The starting design is a nanobody set against a MaoC-like domain-containing protein from Gammaproteobacteria. All structures and outcomes described here are a model's predictions, and none has been verified by measurement.

Target sequence: MSEQLCGQSDWFTISQEQINQFADVTKDHQYLHVDPERASKTPLGGTIAHGFLYLSLLPHLMLEALLEKIGQVTILNYGVNRLRFITPVRADSSIRLNWAVLSDQKKGEGRLLTIEVIIETQKGGKPAMMAEWLLYIVDE

Starting nanobody: QLQLVESGGGLVQAGGSMRLSCAASGSDSDYEMGWHRQAPGKQRELVAAILTFYIYYDDSVKGRFTISRDNTKNTVYLQMNSLKVEDTAVYYCARYDYFGDDRYYWGQGTQVTVSS

Predicted complex (target, then binder):
Amino acid sequence: MSEQLCGQSDWFTISQEQINQFADVTKDHQYLHVDPERASKTPLGGTIAHGFLYLSLLPHLMLEALLEKIGQVTILNYGVNRLRFITPVRADSSIRLNWAVLSDQKKGEGRLLTIEVIIETQKGGKPAMMAEWLLYIVDE
Amino acid sequence: QLQLVESGGGLVQAGGSMRLSCAASGSDSDYEMGWHRQAPGKQRELVAAILTFYIYYDDSVKGRFTISRDNTKNTVYLQMNSLKVEDTAVYYCARYDYFGDDRYYWGQGTQVTVSS
């Protein structure tokens, strides 16, 4: 039995509709995200999700599982040490988060978690994203 | 400079097994190490790779090949089981640092030949 804090999400499908909504909210309507006809004529073969969209999905993909393991504490999104978008994610394809806690250090009155996160696609091969995500735990 | 040295290739009958090893200079546990292969007349293709805790495989080798890493020896291994003639290729060890200079570092390659 591993005592290491880690986990893997279910597969999550990113629809073209979700991409369009994210484009509206972020004001990033680059044709590679929102114009299927034009994007289909590129080597990508179709539209792709914004990298920041699947970065922004990390809380949805991870937090419930993390809180089940560490307790129902208050967590603040503290930042990222490093982030790389590697392979694009085509619209209407699925991603899955893999995560592992690298460290848990006292910081002020709370604790700072450093979490390695990797987003994979169902296609396989190189991941879509790799990052070191920082979460601050407010101890009570 | 980084040096990657492959070993373990050779001739094997279809259905057999073979283990490749790749020793790297330096202490590097937070970047990708992997195996690519190039059959005659074809482009080099990814076979398997390993990050810190994440492993990925090409669909053609899933369930037959296993990549593993020994960070104390800076060595990555590729265990190849149930080999097929289609696996015949030069196998290259590769390193890629996603957070560094964004390029592959390649070994010299080792020939794997699978006979029917």

Numbering is sequential along each chain and follows no antibody scheme.

The nanobody lies across several target strands and their neighboring loops. In its CDR2, L51 rests on target I118, T52 hydrogen-bonds to target E116, and F53 covers target A100 and E116. Binder Y54 lies over target N98, I118 and E120, hydrogen-bonding to the last, while binder Y56 leans on the target loop of G125, K126 and P127.

In CDR3, Y98 makes a backbone hydrogen bond to target R84 and touches target I86. Binder F99 sits against target R82, L83, R84 and M130, and binder Y104 hydrogen-bonds to target K126. From CDR1, D30 forms a salt bridge with target R82.

Each trial makes one or more replacements in the parent, meaning the best nanobody so far.

## Trial 1: Y54Q

In which direction does binding change for the Y54Q variant?

Result: Predicted binding deteriorates sharply, and the parent stays. The tyrosine covers target N98, I118 and E120, whereas the variant has no reliable placement on the target. Glutamine can still form hydrogen bonds, so the missing ingredient is probably the broad ring or its reach.

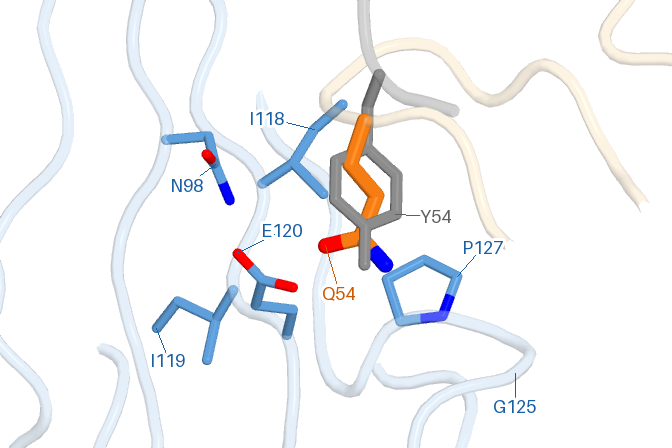
Y54Q laid onto the parent's pose near target N98, I118 and E120, with the old side chain gray, the new one orange and target residues blue. Throughout, dashed lines are the polar contacts of just the one model drawn; only those that persist from model to model count as bonds in the text.

## Trial 2: Y54V and F99M

How would you describe the impact of Y54V with F99M on binding?

Result: Strongly negative, by prediction. The model cannot settle on a bound arrangement. Both new side chains are hydrophobic, but the rings that cover target I118 and target R82 to R84 are gone. Shape may matter as well as greasiness, though neither replacement can be singled out.

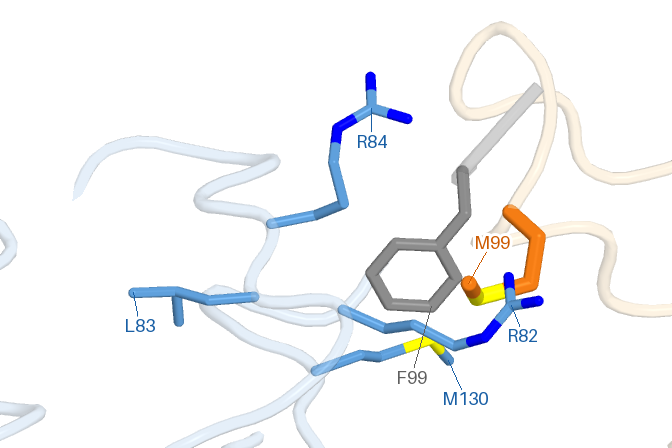
F99M beside target R82, L83, R84 and M130.

## Trial 3: Y98E and F99I

How do Y98E and F99I change binding?

Result: They severely erode predicted binding. The parent's adjacent rings meet target I86, R84 and M130, and with an acid and a branched aliphatic residue in their place, no dependable complex emerges. Either change could be responsible.

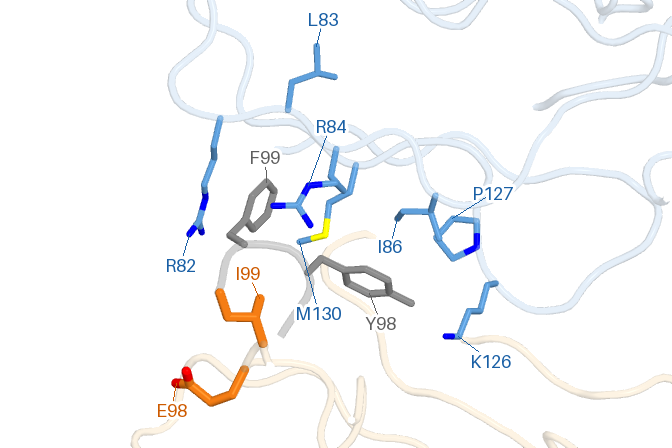
Y98E and F99I laid onto the parent's pose near target R82, R84, I86 and M130.

## Trial 4: Y98E

Were the binder to carry Y98E alone, how would it fare relative to the parent?

Result: Far worse, the model predicts. Even with binder F99 intact, the variant finds no convincing pose. Glutamate could in principle keep the backbone hydrogen bond to target R84, so the likelier cost is trading a ring for a charge beside hydrophobic target I86.

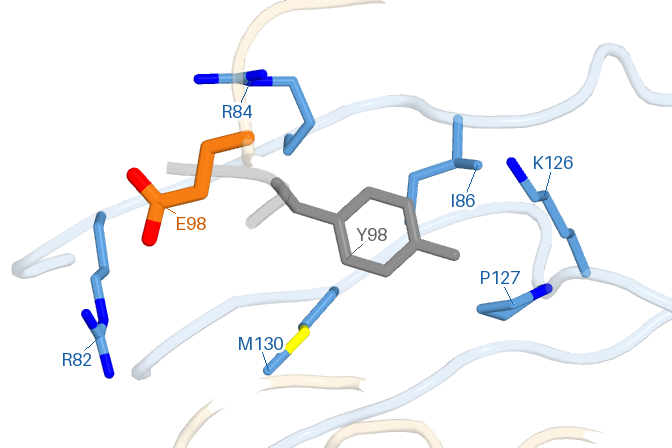
Y98E overlaid on the parent's pose beside target R84, I86, P127 and M130.

## Trial 5: Y98W and F99Y

Does Y98W with F99Y reduce binding to the target?

Result: Yes, computed binding falls greatly. Both positions remain aromatic, yet their fit around target R84, I86 and M130 gives way to an uncertain placement. The larger indole or the added hydroxyl may not be accommodated, but the pair does not reveal which.

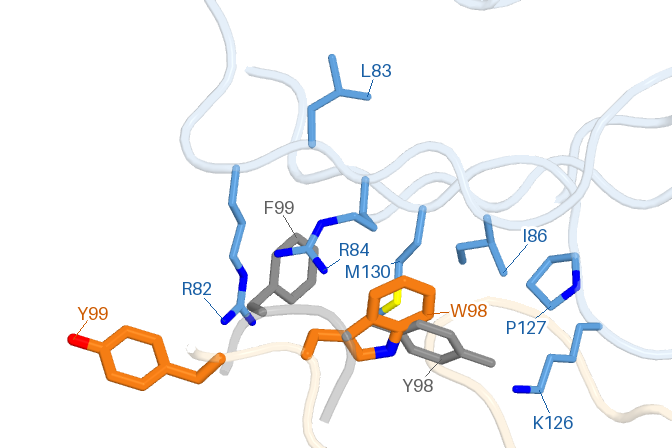
Y98W and F99Y superimposed on the parent's pose near target R82, R84, I86 and M130.

## Trial 6: D30K and T52G

Would D30K with T52G be considered an affinity-maturing change?

Result: Yes, predicted affinity rises, and this variant becomes the parent. Binder K30 gives up the salt bridge to target R82 and finds no lasting partner. Binder G52 loses the hydrogen bond to target E116 and only grazes it.

Elsewhere, binder E32 gains contact with target M130, binder L51 shifts from target I118 to P127, and binder Y56 trades target K126 for G124. Binder Y104 loses its hydrogen bond to target K126. These contacts do not readily explain the gain. Glycine may let CDR2 settle differently, but neither replacement is tested alone.

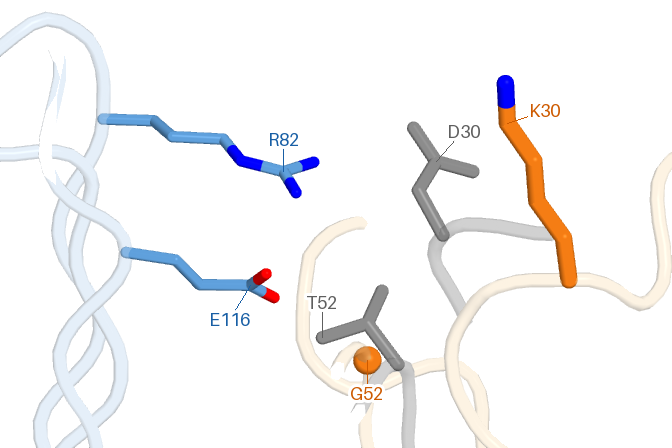
D30K and T52G with target R82 and E116.

## Trial 7: E32V and Y54W

Which way does binding move for the variant with E32V and Y54W?

Result: Steeply downward, in the model. The parent's E32 touches target M130 and its Y54 hydrogen-bonds to target E120, but the variant cannot be placed with confidence. Tryptophan is bulkier than tyrosine and lacks its hydroxyl, which may spoil the fit. Losing the acid could also contribute.

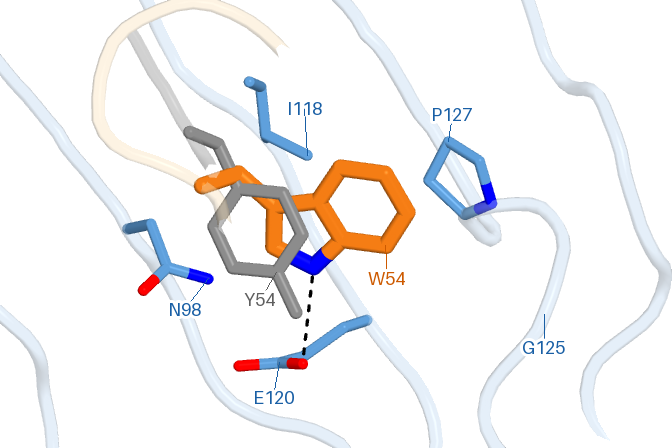
Y54W among target N98, I118, E120 and P127.

## Trial 8: E32L and F99D

What impact do E32L and F99D have on binding?

Result: A negative one is predicted, so the parent stays. Binder position 32 moves from target M130 to K126. Binder D99 forms a salt bridge with target R84 but gives up the ring's packing across target R82, L83, R84 and M130. Contacts shift in CDR2 too, where F53 leaves target N98 and W99 and reaches L102. The new charge pair apparently fails to repay the combined losses.

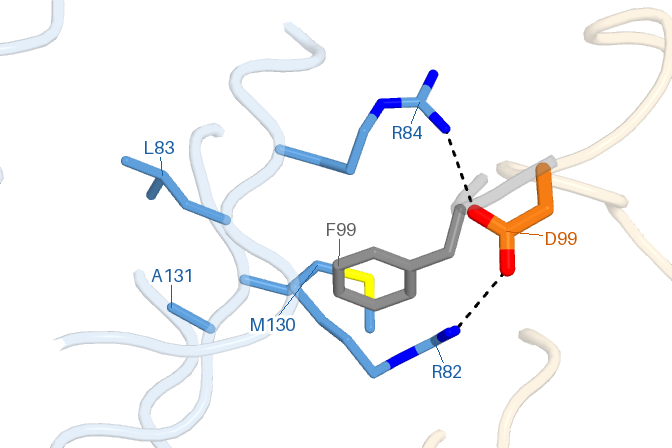
F99D next to target R82, L83, R84 and M130.

## Trial 9: F53W and F99Q

Briefly, what do F53W and F99Q do to binding?

Result: They are expected to erode it badly, and no trustworthy pose remains. In this parent, F53 fits against target N98, W99, A100, E116 and I118, where tryptophan may be too large. Glutamine also removes the binder's ring from target L83 and M130. Their separate costs are unknown.

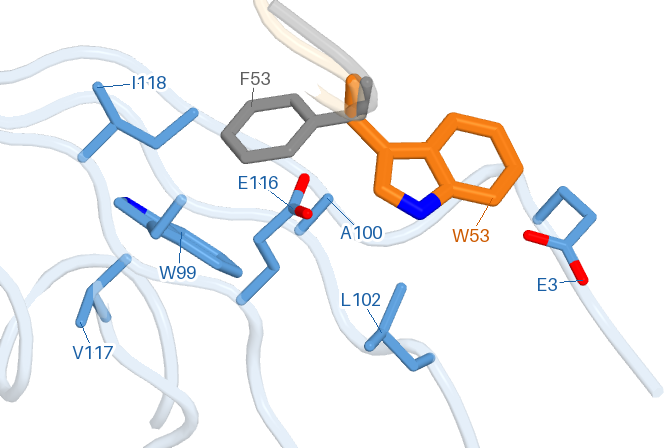
F53W near target W99, A100, L102, E116 and I118.

## Trial 10: G52Y and Y98D

How would a binder carrying G52Y and Y98D compare with the parent?

Result: It is predicted to fare far worse, with no well-defined complex. The parent's Y98 lies on target I86, P127 and M130, a nonpolar patch ill suited to aspartate, in keeping with trial 4. A tyrosine in place of the binder's glycine may also crowd target E116.

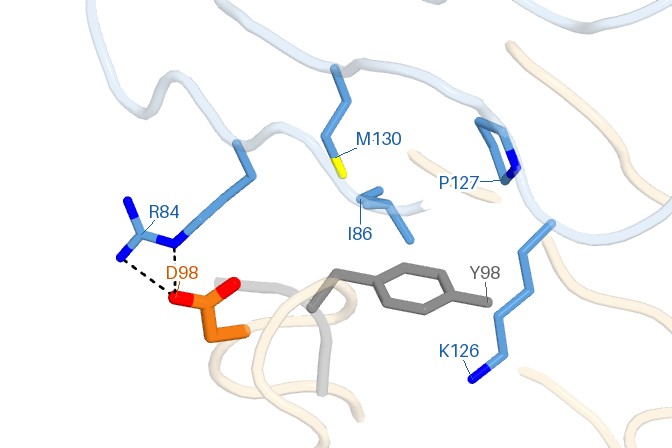
Y98D beside target R84, I86, P127 and M130.

## Trial 11: L51V

Does L51V reduce binding to the target?

Result: No, it increases predicted binding and is carried forward. Leucine touches target P127, whereas valine rests on target I118 and M130. Binder E32 leaves target M130 for a salt bridge with K126, and binder Y54 gains contact with target P127 and a hydrogen bond to the backbone of G125.

Some contacts go, including that of binder F53 with target N98. On balance, the shorter hydrophobic side chain seems to seat CDR2 better on the strands while letting nearby residues reach the target loop.

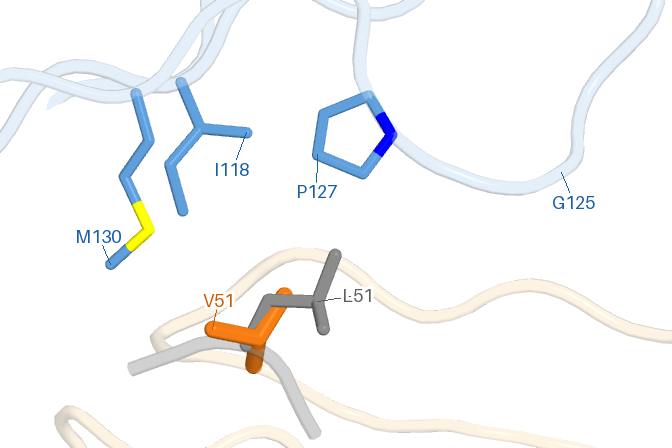
L51V with target I118, G125, P127 and M130.

## Trial 12: Y56T

Would Y56T count as an affinity-maturing replacement?

Result: No, modelled affinity drops a long way. Tyrosine spans target G125 and K126, while threonine reaches only G125. The salt bridge from binder E32 to target K126 also disappears, suggesting that the ring helps hold the lysine where the acid can meet it.

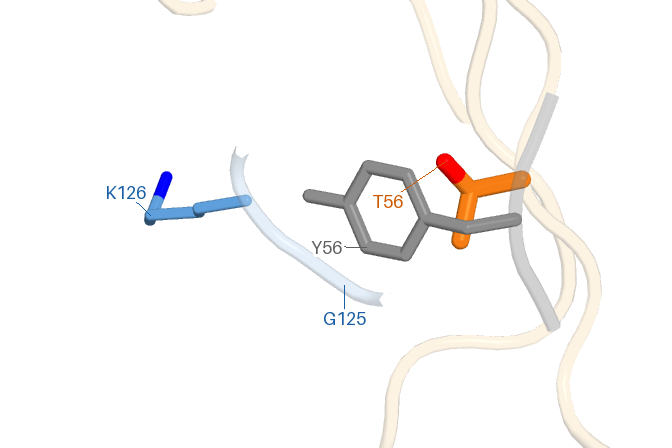
Y56T against target G125 and K126.

## Trial 13: Y96G

In which direction, if any, does Y96G shift binding?

Result: Computed binding deteriorates greatly. Binder Y96 only brushes target K126, yet without it the nanobody has no assured pose. Direct contact does not account for so large a loss. The ring may brace CDR3, or glycine may leave that loop too flexible.

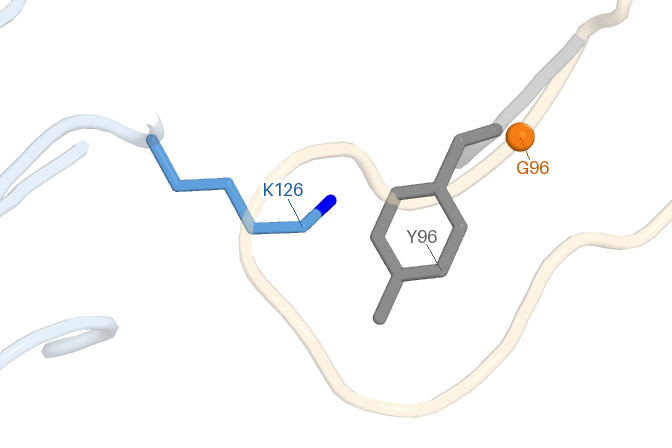
Y96G laid onto the parent's pose near target K126.

## Trial 14: G52S and F53V

How would you describe the effect of G52S with F53V on binding?

Result: Positive, by prediction, and both replacements pass into the parent. Where glycine scarcely meets target E116, serine presses against it and hydrogen-bonds to it, as the starting threonine does. Binder V53 keeps contact with target A100 and exchanges target C6 for N98. A small hydrogen-bond donor beside a compact hydrophobic residue plausibly suits these strands, though the credit cannot be divided.

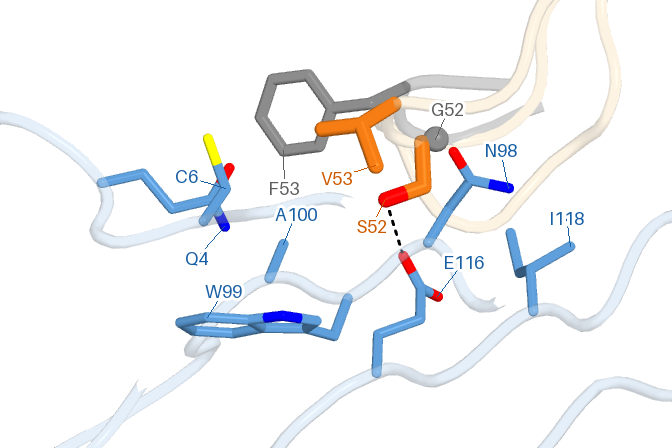
G52S and F53V near target C6, N98, A100 and E116.

## Trial 15: Y98F and Y104D

Put briefly, how do Y98F and Y104D alter binding?

Result: They heavily erode modelled binding. Binder F98 keeps the tyrosine's contacts, but binder D104 loses the hydrogen bond to target K126 and hardly reaches it. Binder E32 also swaps its salt bridge with that lysine for contact with target M130. This points toward Y104D, although a role for the missing hydroxyl of binder Y98 cannot be excluded.

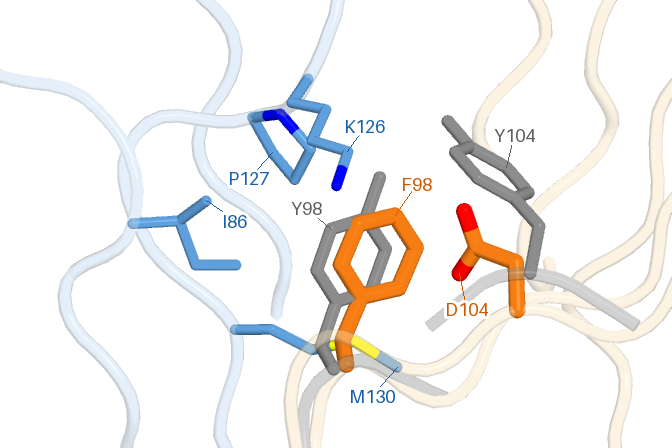
Y98F and Y104D with target I86, K126, P127 and M130.

## Trial 16: Y54M and F99P

Were the binder to carry Y54M and F99P, how would it fare against the target?

Result: Far worse than the parent, according to the model, which finds no clear binding position. Methionine cannot reproduce the tyrosine's hydrogen bond to the backbone of target G125. Proline removes the aromatic surface facing target R82 to R84 and may distort CDR3. Either could account for the loss.

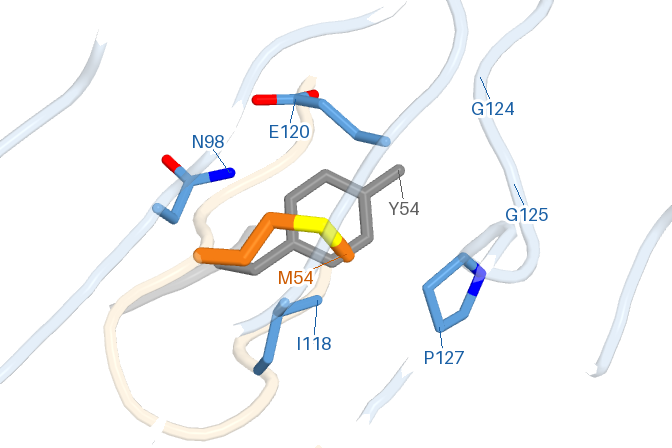
Y54M among target N98, I118, E120, G125 and P127.

## Trial 17: Y96H and Y98E

Does Y96H with Y98E reduce binding to the target?

Result: Yes, predicted binding is much reduced, and the parent stays. Binder H96 turns a glancing contact with target K126 into a hydrogen bond. Binder E98 forms a salt bridge with the same lysine and keeps the backbone bond to target R84, but loses target P127. Its charge sits by target I86 and M130, so, as in trial 4, an acid probably suits this patch poorly. The histidine's share is unresolved.

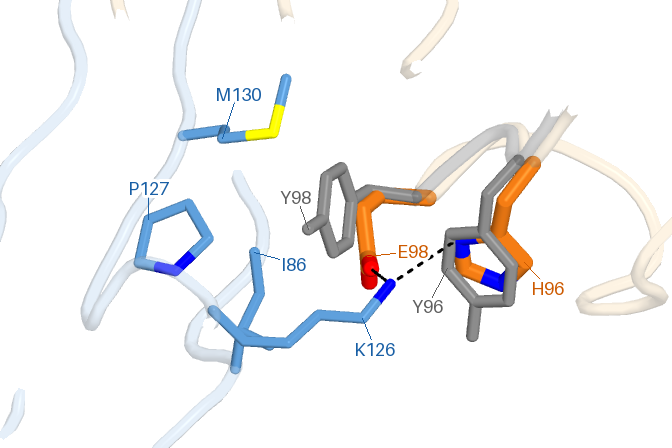
Y96H and Y98E beside target I86, K126, P127 and M130.

## The best design and what the target wants

The best design is the variant from trial 14. It carries D30K, L51V, T52S and F53V relative to the start and is predicted to bind far better, with a confidently modelled interface.

Final nanobody: QLQLVESGGGLVQAGGSMRLSCAASGSDSKYEMGWHRQAPGKQRELVAAIVSVYIYYDDSVKGRFTISRDNTKNTVYLQMNSLKVEDTAVYYCARYDYFGDDRYYWGQGTQVTVSS

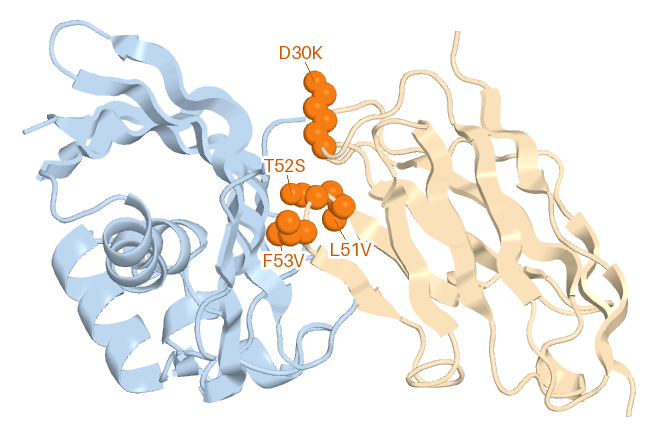
The whole final complex, with the target pale blue, the binder pale orange and side chains that differ from the start as orange spheres.

The predictions favor an interface carried by aromatic residues. Binder Y54 covers target N98, I118, E120 and P127 and hydrogen-bonds to the backbone of G125. Binder Y98 covers the nonpolar patch of target I86, P127 and M130 while making a backbone bond to R84. Binder F99 lies along target R82 to R84. Every variant that replaces it fares worse, although each also carries another change.

Around target K126, the predictions favor keeping the binder's E32 for a salt bridge, Y104 for a hydrogen bond and Y56 for packing, together with Y96, which may support CDR3. At binder positions 51 to 53 they favor compact side chains: valine on target I118 and M130, serine at target E116, and valine on target N98 and A100. Binder K30 ends up near the like charge of target R82 and has no demonstrated benefit of its own.

The changes to avoid, on these predictions, are removing the ring at binder position 54, 56 or 96 and placing an acid at 98. Variants with tryptophan at 53, 54 or 98 also do poorly, though all are paired replacements. Where a variant trades a well-seated ring for a salt bridge to target R84 or K126, the predictions favor the parent with the ring.